The target is a DNA-binding transcriptional regulator from Streptococcus, with a helix-turn-helix domain of the XRE family. Its sequence is: MFPERLKKLRKEAGLTQQQVAKKLRVGQNSYSNWEKGIRTPIFPTIEKLAELFNVSTDYLTGKTDIKEKNENNSIETTANVLFRTTVKDLNLTPEQEEQLKKDLNEFIKKRRKAFEDDL

The site is a patch of helices and connecting loops near the N-terminus, and the binder is an antibody Fv. The starting design is: VH: QVQLQQSGPRLVRPSQTLSLTCAISGDSISSIDSEWSWIRQSPSRGLEWLGRTYFINGWDDDYAVSVKSRITVNPDTSRNQFTLQLNSVTPEDTALYYCAREFELPEVDVEGIDYWGQGTLVTVSS VL: QSALTQPASVSGSPGQSITISCTGTSSDVGNLENLSWYQQHPDKAPKVLLYEDRPYNSGVSSRFSGSKSGNTASLTISGLQAEDQADYHCSSETESSKWVFGGGTKLTVL

This is the structural model for those sequences.
């Protein structure tokens, strides 16, 4: 469960194994072994991964189950919650909100290339 | 293509801060595929990677253990440049300093240091 | 000492092939992660030649080739030319994703 969820989360985030390994300050071979299921990282590393991908450690370790097609919907739900929280905290004008929406759309387009590598 | 242009003073006194700037053209400092690093070269130590800054889900940095307590690498997104700050320098910090790009080769999972600045010889002396 | 060991110098005559080794001497670099090769002419910045066994781009002469076996990588220059006279550096990432360089190898073309 953990190796498959880890790989899926990485591809959905549009990150390479090198990029995740760099963020965690580990070797790419060590990270690759986690996705292959050859090794499991220690729990503090699982916590860093959960934080990086904005999920619970319970999700990563298989204690909870969230659907994949709904993962796209779940990602949209999470993005919507983050957007609403950001707008509330910043007291944005309508022009600023529109610019933020454009910035988010450009970010999503950039991530799409890495996500398509799953196919 | 990508070019890295360095600037900064060439003489620094002991105990002061060494500060260098690297201006980037042909790439964005916030590109997720690129990391921005400083490397120095001296006859006694050869090439020595000092550290990097990069934007992967936010800004982050990594530093060589040997300089970690004294170094800062700062991005400046508005100018598309990054800086090296090395505190409390000694004559052992005398070296040729390069800025560089670490880049992941497209469609393969390998990374290297593909573009280097022209180099700045910094002398630490009274 | 560098965690990556290179011979201090090598030499060869025009037309010959030469090989420069790079050995990871600690467990931290023994896997030679992202092993890369750089050429540096006098008073110039290093220039990337190879990522692992791949040329950086089509501008890198096919006379440069790389291989890796165990904790040792090799750069081979075939058909040696006068302009190949330079310093050659290997580099690798540690198990903490930090770059290290070999001590460098001075190539003299006789």
């Amino acid at each position: 469960m953990f190796p498959e969820r880890l790989k899926k989360l990485r591809k959905e985030a549009g990150l390479t194994q090198q990029q995740v390994a760099k963020k965690l300050r580990v070797g790419q071979n060590s990270y690759s072994n986690w996705e292959k299921g050859i090794r499991t990282p220690i729990f503090p590393t699982i916590e860093k991964l959960a934080e990086l991908f904005n999920v619970s450690t319970d999700y990563l370790t298989g204690k909870t189950d969230i659907k994949e097609k709904n993962e796209n919907n779940s990602i949209e739900t999470t993005a919507n919650v983050l957007f609403r929280t950001t707008v509330k905290d910043l007291n944005l004008t309508p022009e600023q909100e529109e610019q933020l929406k454009k910035d988010l759309n450009e970010f999503i387009k950039k991530r799409r290339k890495a996500f398509e590598d799953d196919l | 293509q990508v070019q890295l242009q360095q600037s900064g003073p060439r003489l620094v006194r002991p105990s002061q801060t060494l500060s260098l700037t690297c201006a980037i053209s042909g790439d964005s400092i916030s590109s997720i595929d690129s990391e921005w690093s400083w490397i120095r070269q001296s006859p006694s130590r050869g090439l020595e990677w000092l550290g990097r800054t990069y934007f992967i889900n936010g800004w982050d940095d990594d530093y060589a253990v040997s300089v970690k307590s004294r170094i800062t690498v700062n991005p400046d997104t508005s100018r598309n440049q990054f800086t090296l700050q090395l505190n409390s320098v000694t004559p052992e910090d005398t070296a040729l300093y390069y800025c560089a790009r670490e880049f992941e080769l497209p469609e393969v999972d390998v990374e290297g240091i593909d573009y280097w600045g022209q180099g700045t010889l910094v002398t630490v002396s009274s | 000492q560098s965690a990556l060991t290179q011979p201090a110098s090598v030499s060869g005559s025009p037309g010959q092939s030469i090989t420069i080794s790079c050995t990871g001497t600690s467990s931290d670099v023994g896997n030679l992660e992202n092993l890369s090769w750089y050429q540096q002419h006098p008073d110039k910045a290093p220039k990337v030649l190879l990522y692992e066994d791949r040329p950086y781009n089509s501008g890198v002469s096919s006379r440069f080739s790389g291989s890796k076996s165990g904790n040792t990588a090799s750069l081979t220059i075939s058909g040696l030319q006068a302009e190949d006279q330079a310093d050659y550096h290997c580099s690798s990432e540690t198990e903490s994703s930090k770059w290290v360089f070999g001590g460098g190898t001075k190539l003299t073309v006789l």

Numbering runs sequentially along each chain, rather than by an antibody scheme. The target presents basic Lys22, Lys23 and Arg25, polar Gln18, Gln19 and Gln28, and hydrophobic Leu15. Every structure and binding effect here is computed, not measured. Each mutant is built on and compared with the reference, the best design so far.

What do heavy-chain Asn57Asp and Glu111Arg do to the starting design? They are expected to hurt, and are dropped. Asn57, in CDR-H2, only grazes the target, while Glu111, in CDR-H3, forms a salt bridge with target Lys22. The mutant cannot be placed reliably. An arginine facing a lysine is a plausible problem, but the edits are not tested separately.

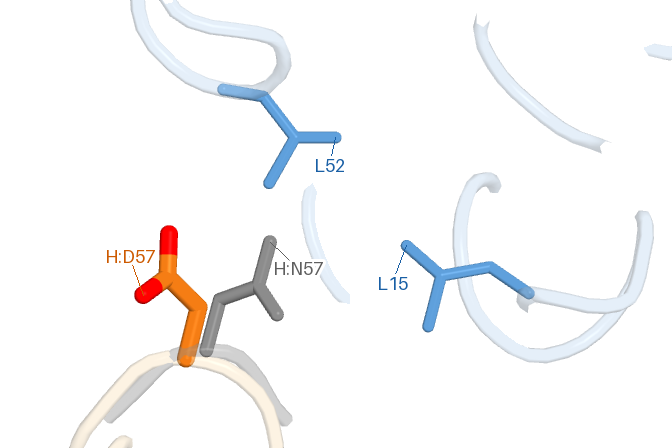
Heavy-chain Asn57Asp overlaid on the earlier pose near target Leu15 and Leu52, with the old side chain gray, the new one orange and target residues blue. These views use one predicted model apiece and draw its polar contacts as dashes; the discussion ignores those that don't recur across predictions.

How about light-chain Glu95Asp and Ser97Asn, both in CDR-L3? The modelled interface is about as good as before, so the reference stays. Position 95 keeps its hydrogen bond to target Gly27, a link between backbones that needs no particular side chain. Asn97 rests against target Lys22 and Arg25, where serine made little contact, and heavy-chain Glu102 gains a salt bridge to Lys22. These extra contacts bring no clear benefit.

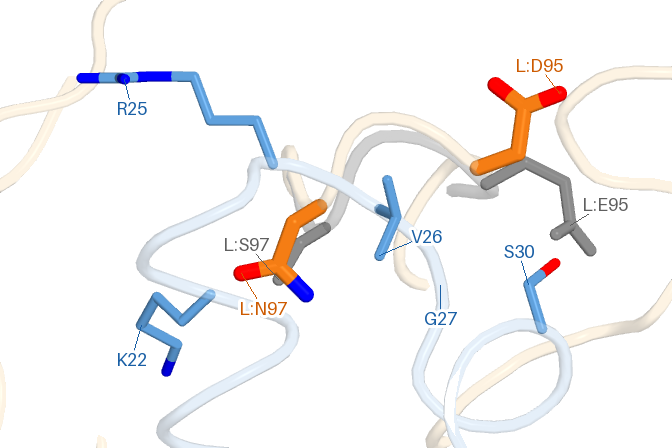
Light-chain Glu95Asp and Ser97Asn beside target Lys22, Arg25, Val26 and Gly27.

What comes of heavy-chain Glu35Asp and Asp109Asn? The modelled interface improves, and this mutant becomes the reference. The shorter acid in CDR-H1 keeps its salt bridge with target Lys22, which is no longer close to the positive charge of heavy-chain Arg52. In CDR-H3, Asn109 retains a backbone hydrogen bond to target Gln18 but loses aspartate's bond to Gln28. Reduced repulsion may contribute, though neither edit can be credited alone.

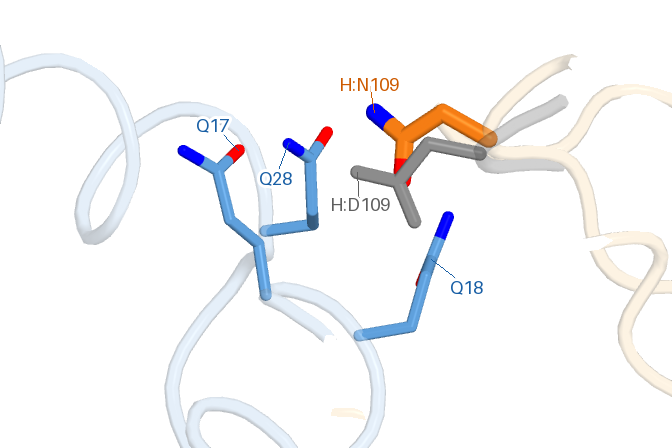
Heavy-chain Asp109Asn overlaid on the new pose, with target Gln17, Gln18 and Gln28.

How do heavy-chain Ile56Gln and Glu111Ser fare? The pair is expected to hurt badly and is discarded. In the reference, Ile56 of CDR-H2 lies against target Gln19 and Lys23, with a backbone hydrogen bond to the latter, and Glu111 pairs with target Lys22. No dependable binding mode emerges, perhaps because a hydrophobic contact and a charge pair are removed together.

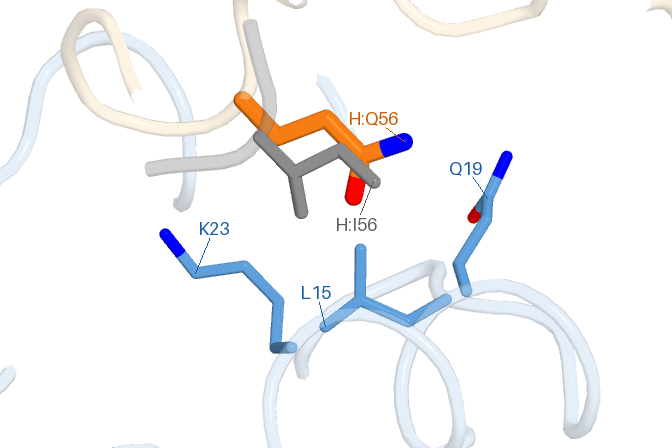
Heavy-chain Ile56Gln overlaid on the earlier pose, with target Leu15, Gln19 and Lys23.

And heavy-chain Ile32Val with Ile56Arg? The modelled interface deteriorates sharply, leaving the reference in place. Ile32, in CDR-H1, bonds to target Gln19 through its backbone, which valine could also do. Arg56 looks more disruptive, putting a positive charge where isoleucine meets target Lys23. That is an inference, since the mutant's position on the target is uncertain.

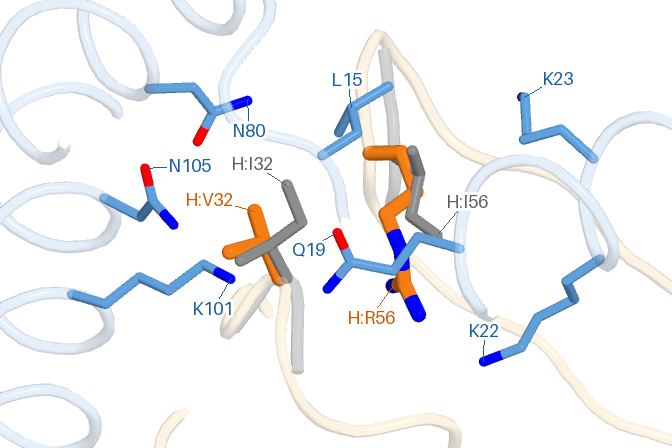
Heavy-chain Ile56Arg and Ile32Val overlaid on the earlier pose, with target Leu15, Gln19, Lys22 and Lys23.

What happens when light-chain Glu93Met accompanies Ser97Asn? This combination is expected to help, and both edits are carried forward. Glu93 in CDR-L3 only brushes target Gln18, and methionine finds no lasting contact here. Asn97 replaces serine's faint contacts by lying against target Lys22 and Arg25 and hydrogen bonding to the Val26 backbone. Heavy-chain Asp62 also settles against Arg25. Since Asn97 brought no net gain alongside Asp95, its partner edit seems to matter.

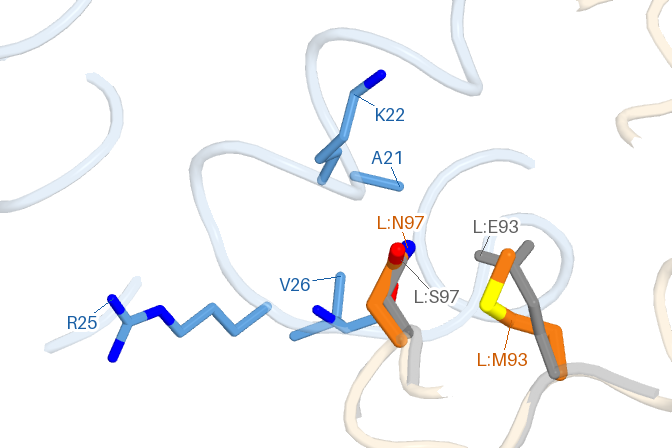
Light-chain Ser97Asn and Glu93Met overlaid on the new pose, with target Ala21, Lys22, Arg25 and Val26.

Where do heavy-chain Ser30Thr and Arg52Tyr lead? The modelled interface deteriorates, and neither is kept. Position 30 in CDR-H1 has little contact either way, and tyrosine in CDR-H2 leans on target Lys22 as arginine does. Elsewhere, hydrogen bonds to target Gln18 and Gln28 rearrange, heavy-chain Glu111 loses its salt bridge to Lys22, and light-chain Glu33 loses its bond to the target Asn29 backbone. These indirect losses may outweigh removing a positive charge near lysine.

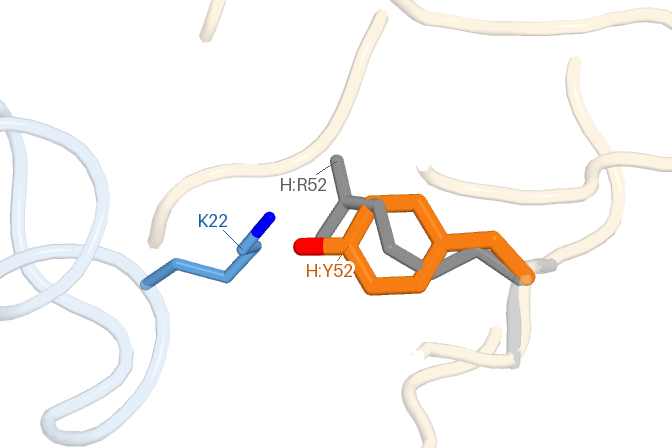
Heavy-chain Arg52Tyr overlaid on the new pose, beside target Lys22.

What about heavy-chain Glu104Asn and Glu111Thr, both in CDR-H3? The modelled interface improves, making this the reference. Position 104 trades contacts with target Thr16 and Gln18 for packing against Gln19, while position 111 gives up the Lys22 salt bridge to rest on Gln18. The binder shifts, bringing heavy-chain Pro106 onto target Gly14 and Leu15. There are costs: heavy-chain Asp33 loses its hydrogen bond to Gln19, heavy-chain Tyr54 leaves Lys23, and heavy-chain Arg52's charge again approaches Lys22. The loop's new fit apparently more than compensates.

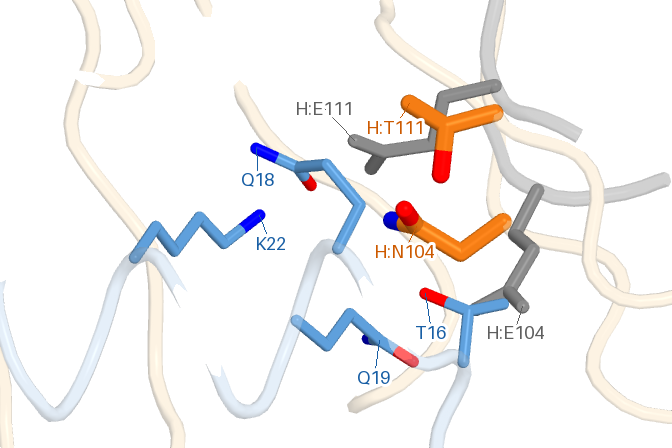
Heavy-chain Glu104Asn and Glu111Thr overlaid on the new pose, with target Thr16, Gln18, Gln19 and Lys22.

How does this reference respond to heavy-chain Ile56Ser and Trp59Asn? They are expected to hurt severely and are set aside. Ile56 now covers target Leu15 and Gln19, a job for which small, polar serine seems ill suited. Trp59 has no persistent target contact but might support CDR-H2 itself. With no trustworthy placement of the mutant, either explanation remains open.

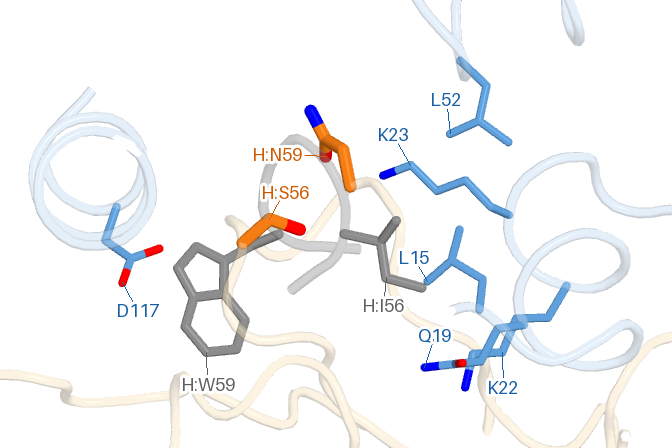
Heavy-chain Ile56Ser and Trp59Asn overlaid on the earlier pose, with target Leu15, Gln19, Lys23 and Leu52.

Do heavy-chain Asp35Glu and Gly58Ser make a difference? The modelled interface holds roughly level, and the reference stands. Either acid at 35 forms the salt bridge to target Lys22. In CDR-H2, Ser58 hydrogen bonds to target Lys23, which glycine hardly reaches, and its neighbours add packing on both lysines. Light-chain Asn34 loses a hydrogen bond to target Gln28, possibly offsetting those gains.

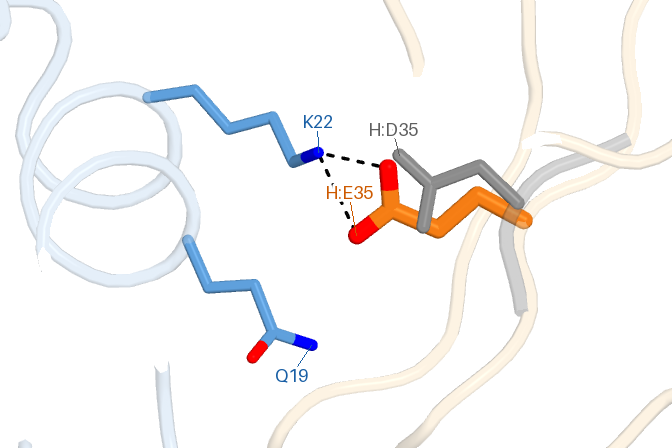
Heavy-chain Asp35Glu with target Gln19 and Lys22.

What follows from heavy-chain Ser31Tyr and Thr111Gln? The modelled interface deteriorates greatly, so both are dropped. Ser31 in CDR-H1 has no regular target partner, whereas Thr111 sits against target Gln18. Both replacements are larger and might crowd the interface, but the predicted complex is too uncertain to show this.

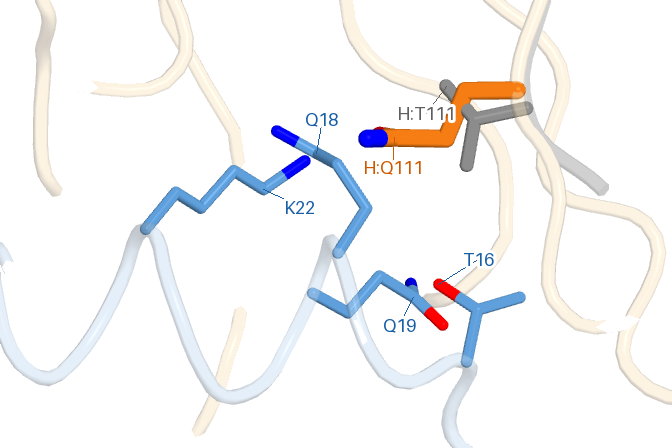
Heavy-chain Thr111Gln overlaid on the earlier pose, with target Thr16, Gln18, Gln19 and Lys22.

How does CDR-H2 take heavy-chain Tyr54Arg and Asn57Asp? These edits are expected to hurt a great deal and are not retained. In the reference, Tyr54 lies against target Lys22, and Asn57 hydrogen bonds to the backbone of target Leu52. The mutant has no convincing pose. Arginine could repel the lysine, and aspartate cannot donate a hydrogen bond as asparagine can, so both are suspects.

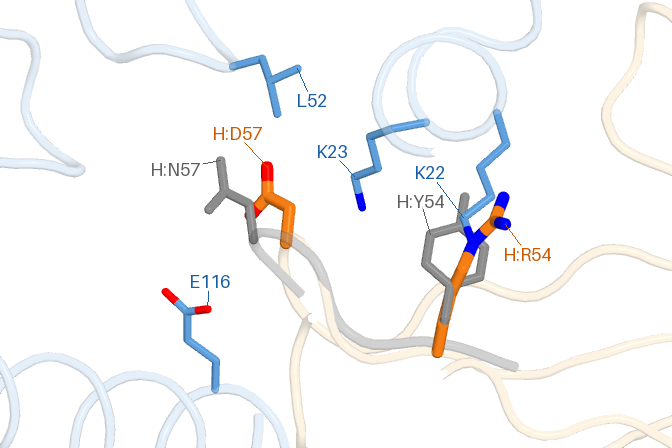
Heavy-chain Asn57Asp and Tyr54Arg overlaid on the earlier pose, with target Lys22, Lys23 and Leu52.

What is the effect of heavy-chain Asp35Ser and Val108Ala? The modelled interface deteriorates, and the reference is unchanged. Ser35 offers target Lys22 a hydrogen bond in place of a salt bridge, while position 108 in CDR-H3 has no stable contact in either form. The binder moves, regaining some earlier contacts but losing those of heavy-chain Asn57 with target Leu52 and heavy-chain Pro106 with target Gly14. The missing charge pair is a likely contributor.

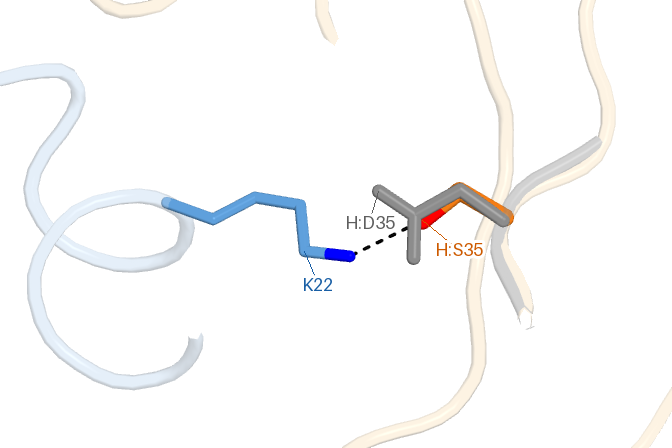
Heavy-chain Asp35Ser overlaid on the new pose, beside target Lys22.

What do heavy-chain Phe55Tyr and Ile56Leu bring? They are expected neither to help nor to hurt appreciably, so the reference remains. Neither aromatic residue at 55 engages the target consistently. Leu56 preserves the packing on target Leu15 and Gln19 and the backbone hydrogen bond to Lys23, and also rests against that lysine. Set beside the glutamine, arginine and serine mutants, this suggests that hydrophobic bulk matters more here than exact shape.

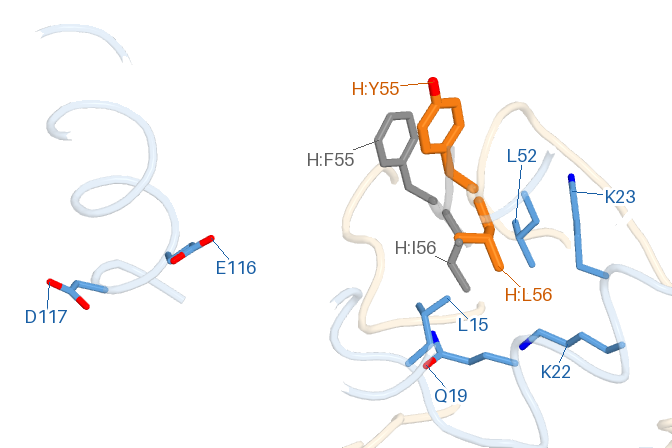
Heavy-chain Ile56Leu and Phe55Tyr with target Leu15, Gln19, Lys22 and Lys23.

What if heavy-chain Phe55Thr is paired with Asn104Glu? The modelled interface deteriorates steeply, and the mutant is discarded. Phe55 has no firm target contact to lose, but Asn104 lies against target Gln19. Glutamate served at 104 in earlier references, yet may not suit the shifted arrangement with Thr111. No reliable pose is available to check that idea.

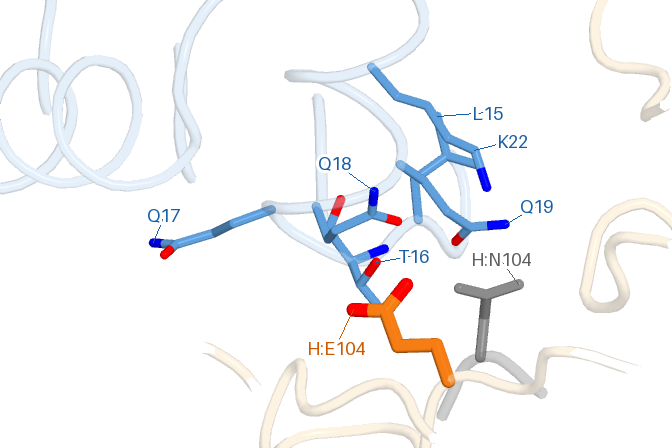
Heavy-chain Asn104Glu overlaid on the earlier pose, with target Leu15 through Gln19 and Lys22.

And heavy-chain Asn104Glu with Trp59Glu instead? This too is expected to hurt badly and is left behind. Again the binder cannot be positioned with confidence, and again the partner edit alters a residue without sustained target contact. The repetition points toward the replacement of Asn104 beside target Gln19, although both mutants also remove an aromatic residue from CDR-H2.

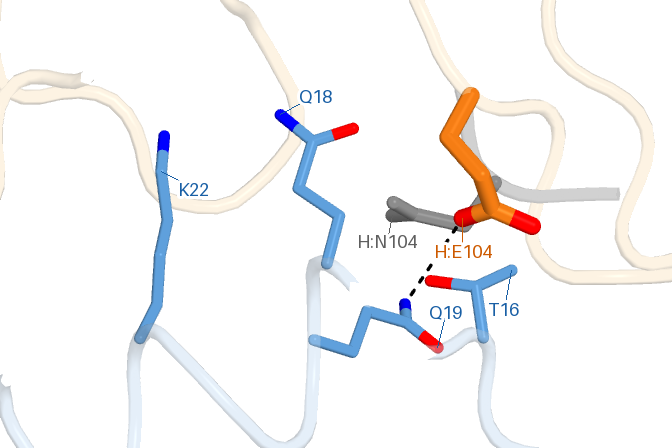
Heavy-chain Asn104Glu with target Thr16, Gln18, Gln19 and Lys22.

How do heavy-chain Asp33Ser and Phe55Glu compare with the reference? The modelled interface is essentially unchanged, and the edits are not adopted. Position 33 in CDR-H1 only skims target Gln19 before and after, position 55 stays unengaged, and heavy-chain Arg52 gains packing against target Lys22. An aromatic ring at 55 thus appears dispensable, strengthening the suspicion that Asn104Glu caused the trouble when paired with Phe55Thr.

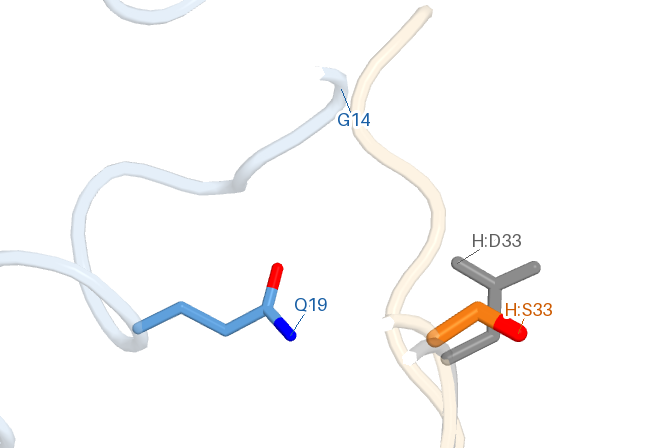
Heavy-chain Asp33Ser with target Gly14 and Gln19.

The best design overall carries heavy-chain Glu35Asp, Glu104Asn, Asp109Asn and Glu111Thr, with light-chain Glu93Met and Ser97Asn. Its modelled interface improves greatly on the start, though it is predicted with only moderate confidence. Its sequence is: VH: QVQLQQSGPRLVRPSQTLSLTCAISGDSISSIDSDWSWIRQSPSRGLEWLGRTYFINGWDDDYAVSVKSRITVNPDTSRNQFTLQLNSVTPEDTALYYCAREFNLPEVNVTGIDYWGQGTLVTVSS VL: QSALTQPASVSGSPGQSITISCTGTSSDVGNLENLSWYQQHPDKAPKVLLYEDRPYNSGVSSRFSGSKSGNTASLTISGLQAEDQADYHCSSMTESNKWVFGGGTKLTVL

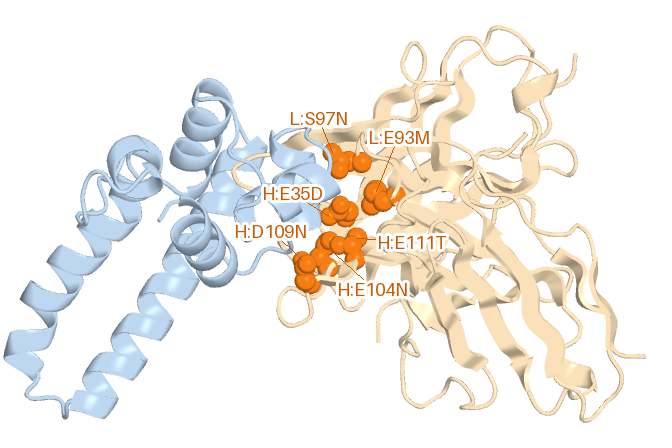
The whole final complex, with the target pale blue, the binder pale orange and side chains that differ from the start as orange spheres.

For this target, the predictions favor acids placed directly against the basic patch: heavy-chain Asp35 or Glu35 at target Lys22, heavy-chain Asp60 at Lys23 and Arg25, and heavy-chain Asp62 at Arg25. Beside them, they favor a hydrophobic isoleucine or leucine at heavy-chain 56 over target Leu15 and Gln19. The best model also keeps heavy-chain Ile32 against Leu15, heavy-chain Tyr54 against Lys22, and heavy-chain Asn57 bonded to the Leu52 backbone.

Along target Gly14 to Gln19, the predictions prefer neutral side chains. Heavy-chain Asn104 meets Gln19, Pro106 covers Gly14 to Thr16, Asn109 bonds to Gln17, and Thr111 rests on Gln18. Light-chain Met93 also reaches Gln18 in the final pose, while light-chain Asn97 bonds to the target Val26 backbone.

The predictions disfavor mutants with a polar residue at heavy-chain 56, arginine at 54, aspartate at 57, tyrosine at 52 or serine at 35, and those that replace Asn104 with glutamate or Thr111 with glutamine once that pair is installed. Because every mutant carries two edits, these preferences are inferences, strongest where several mutants agree.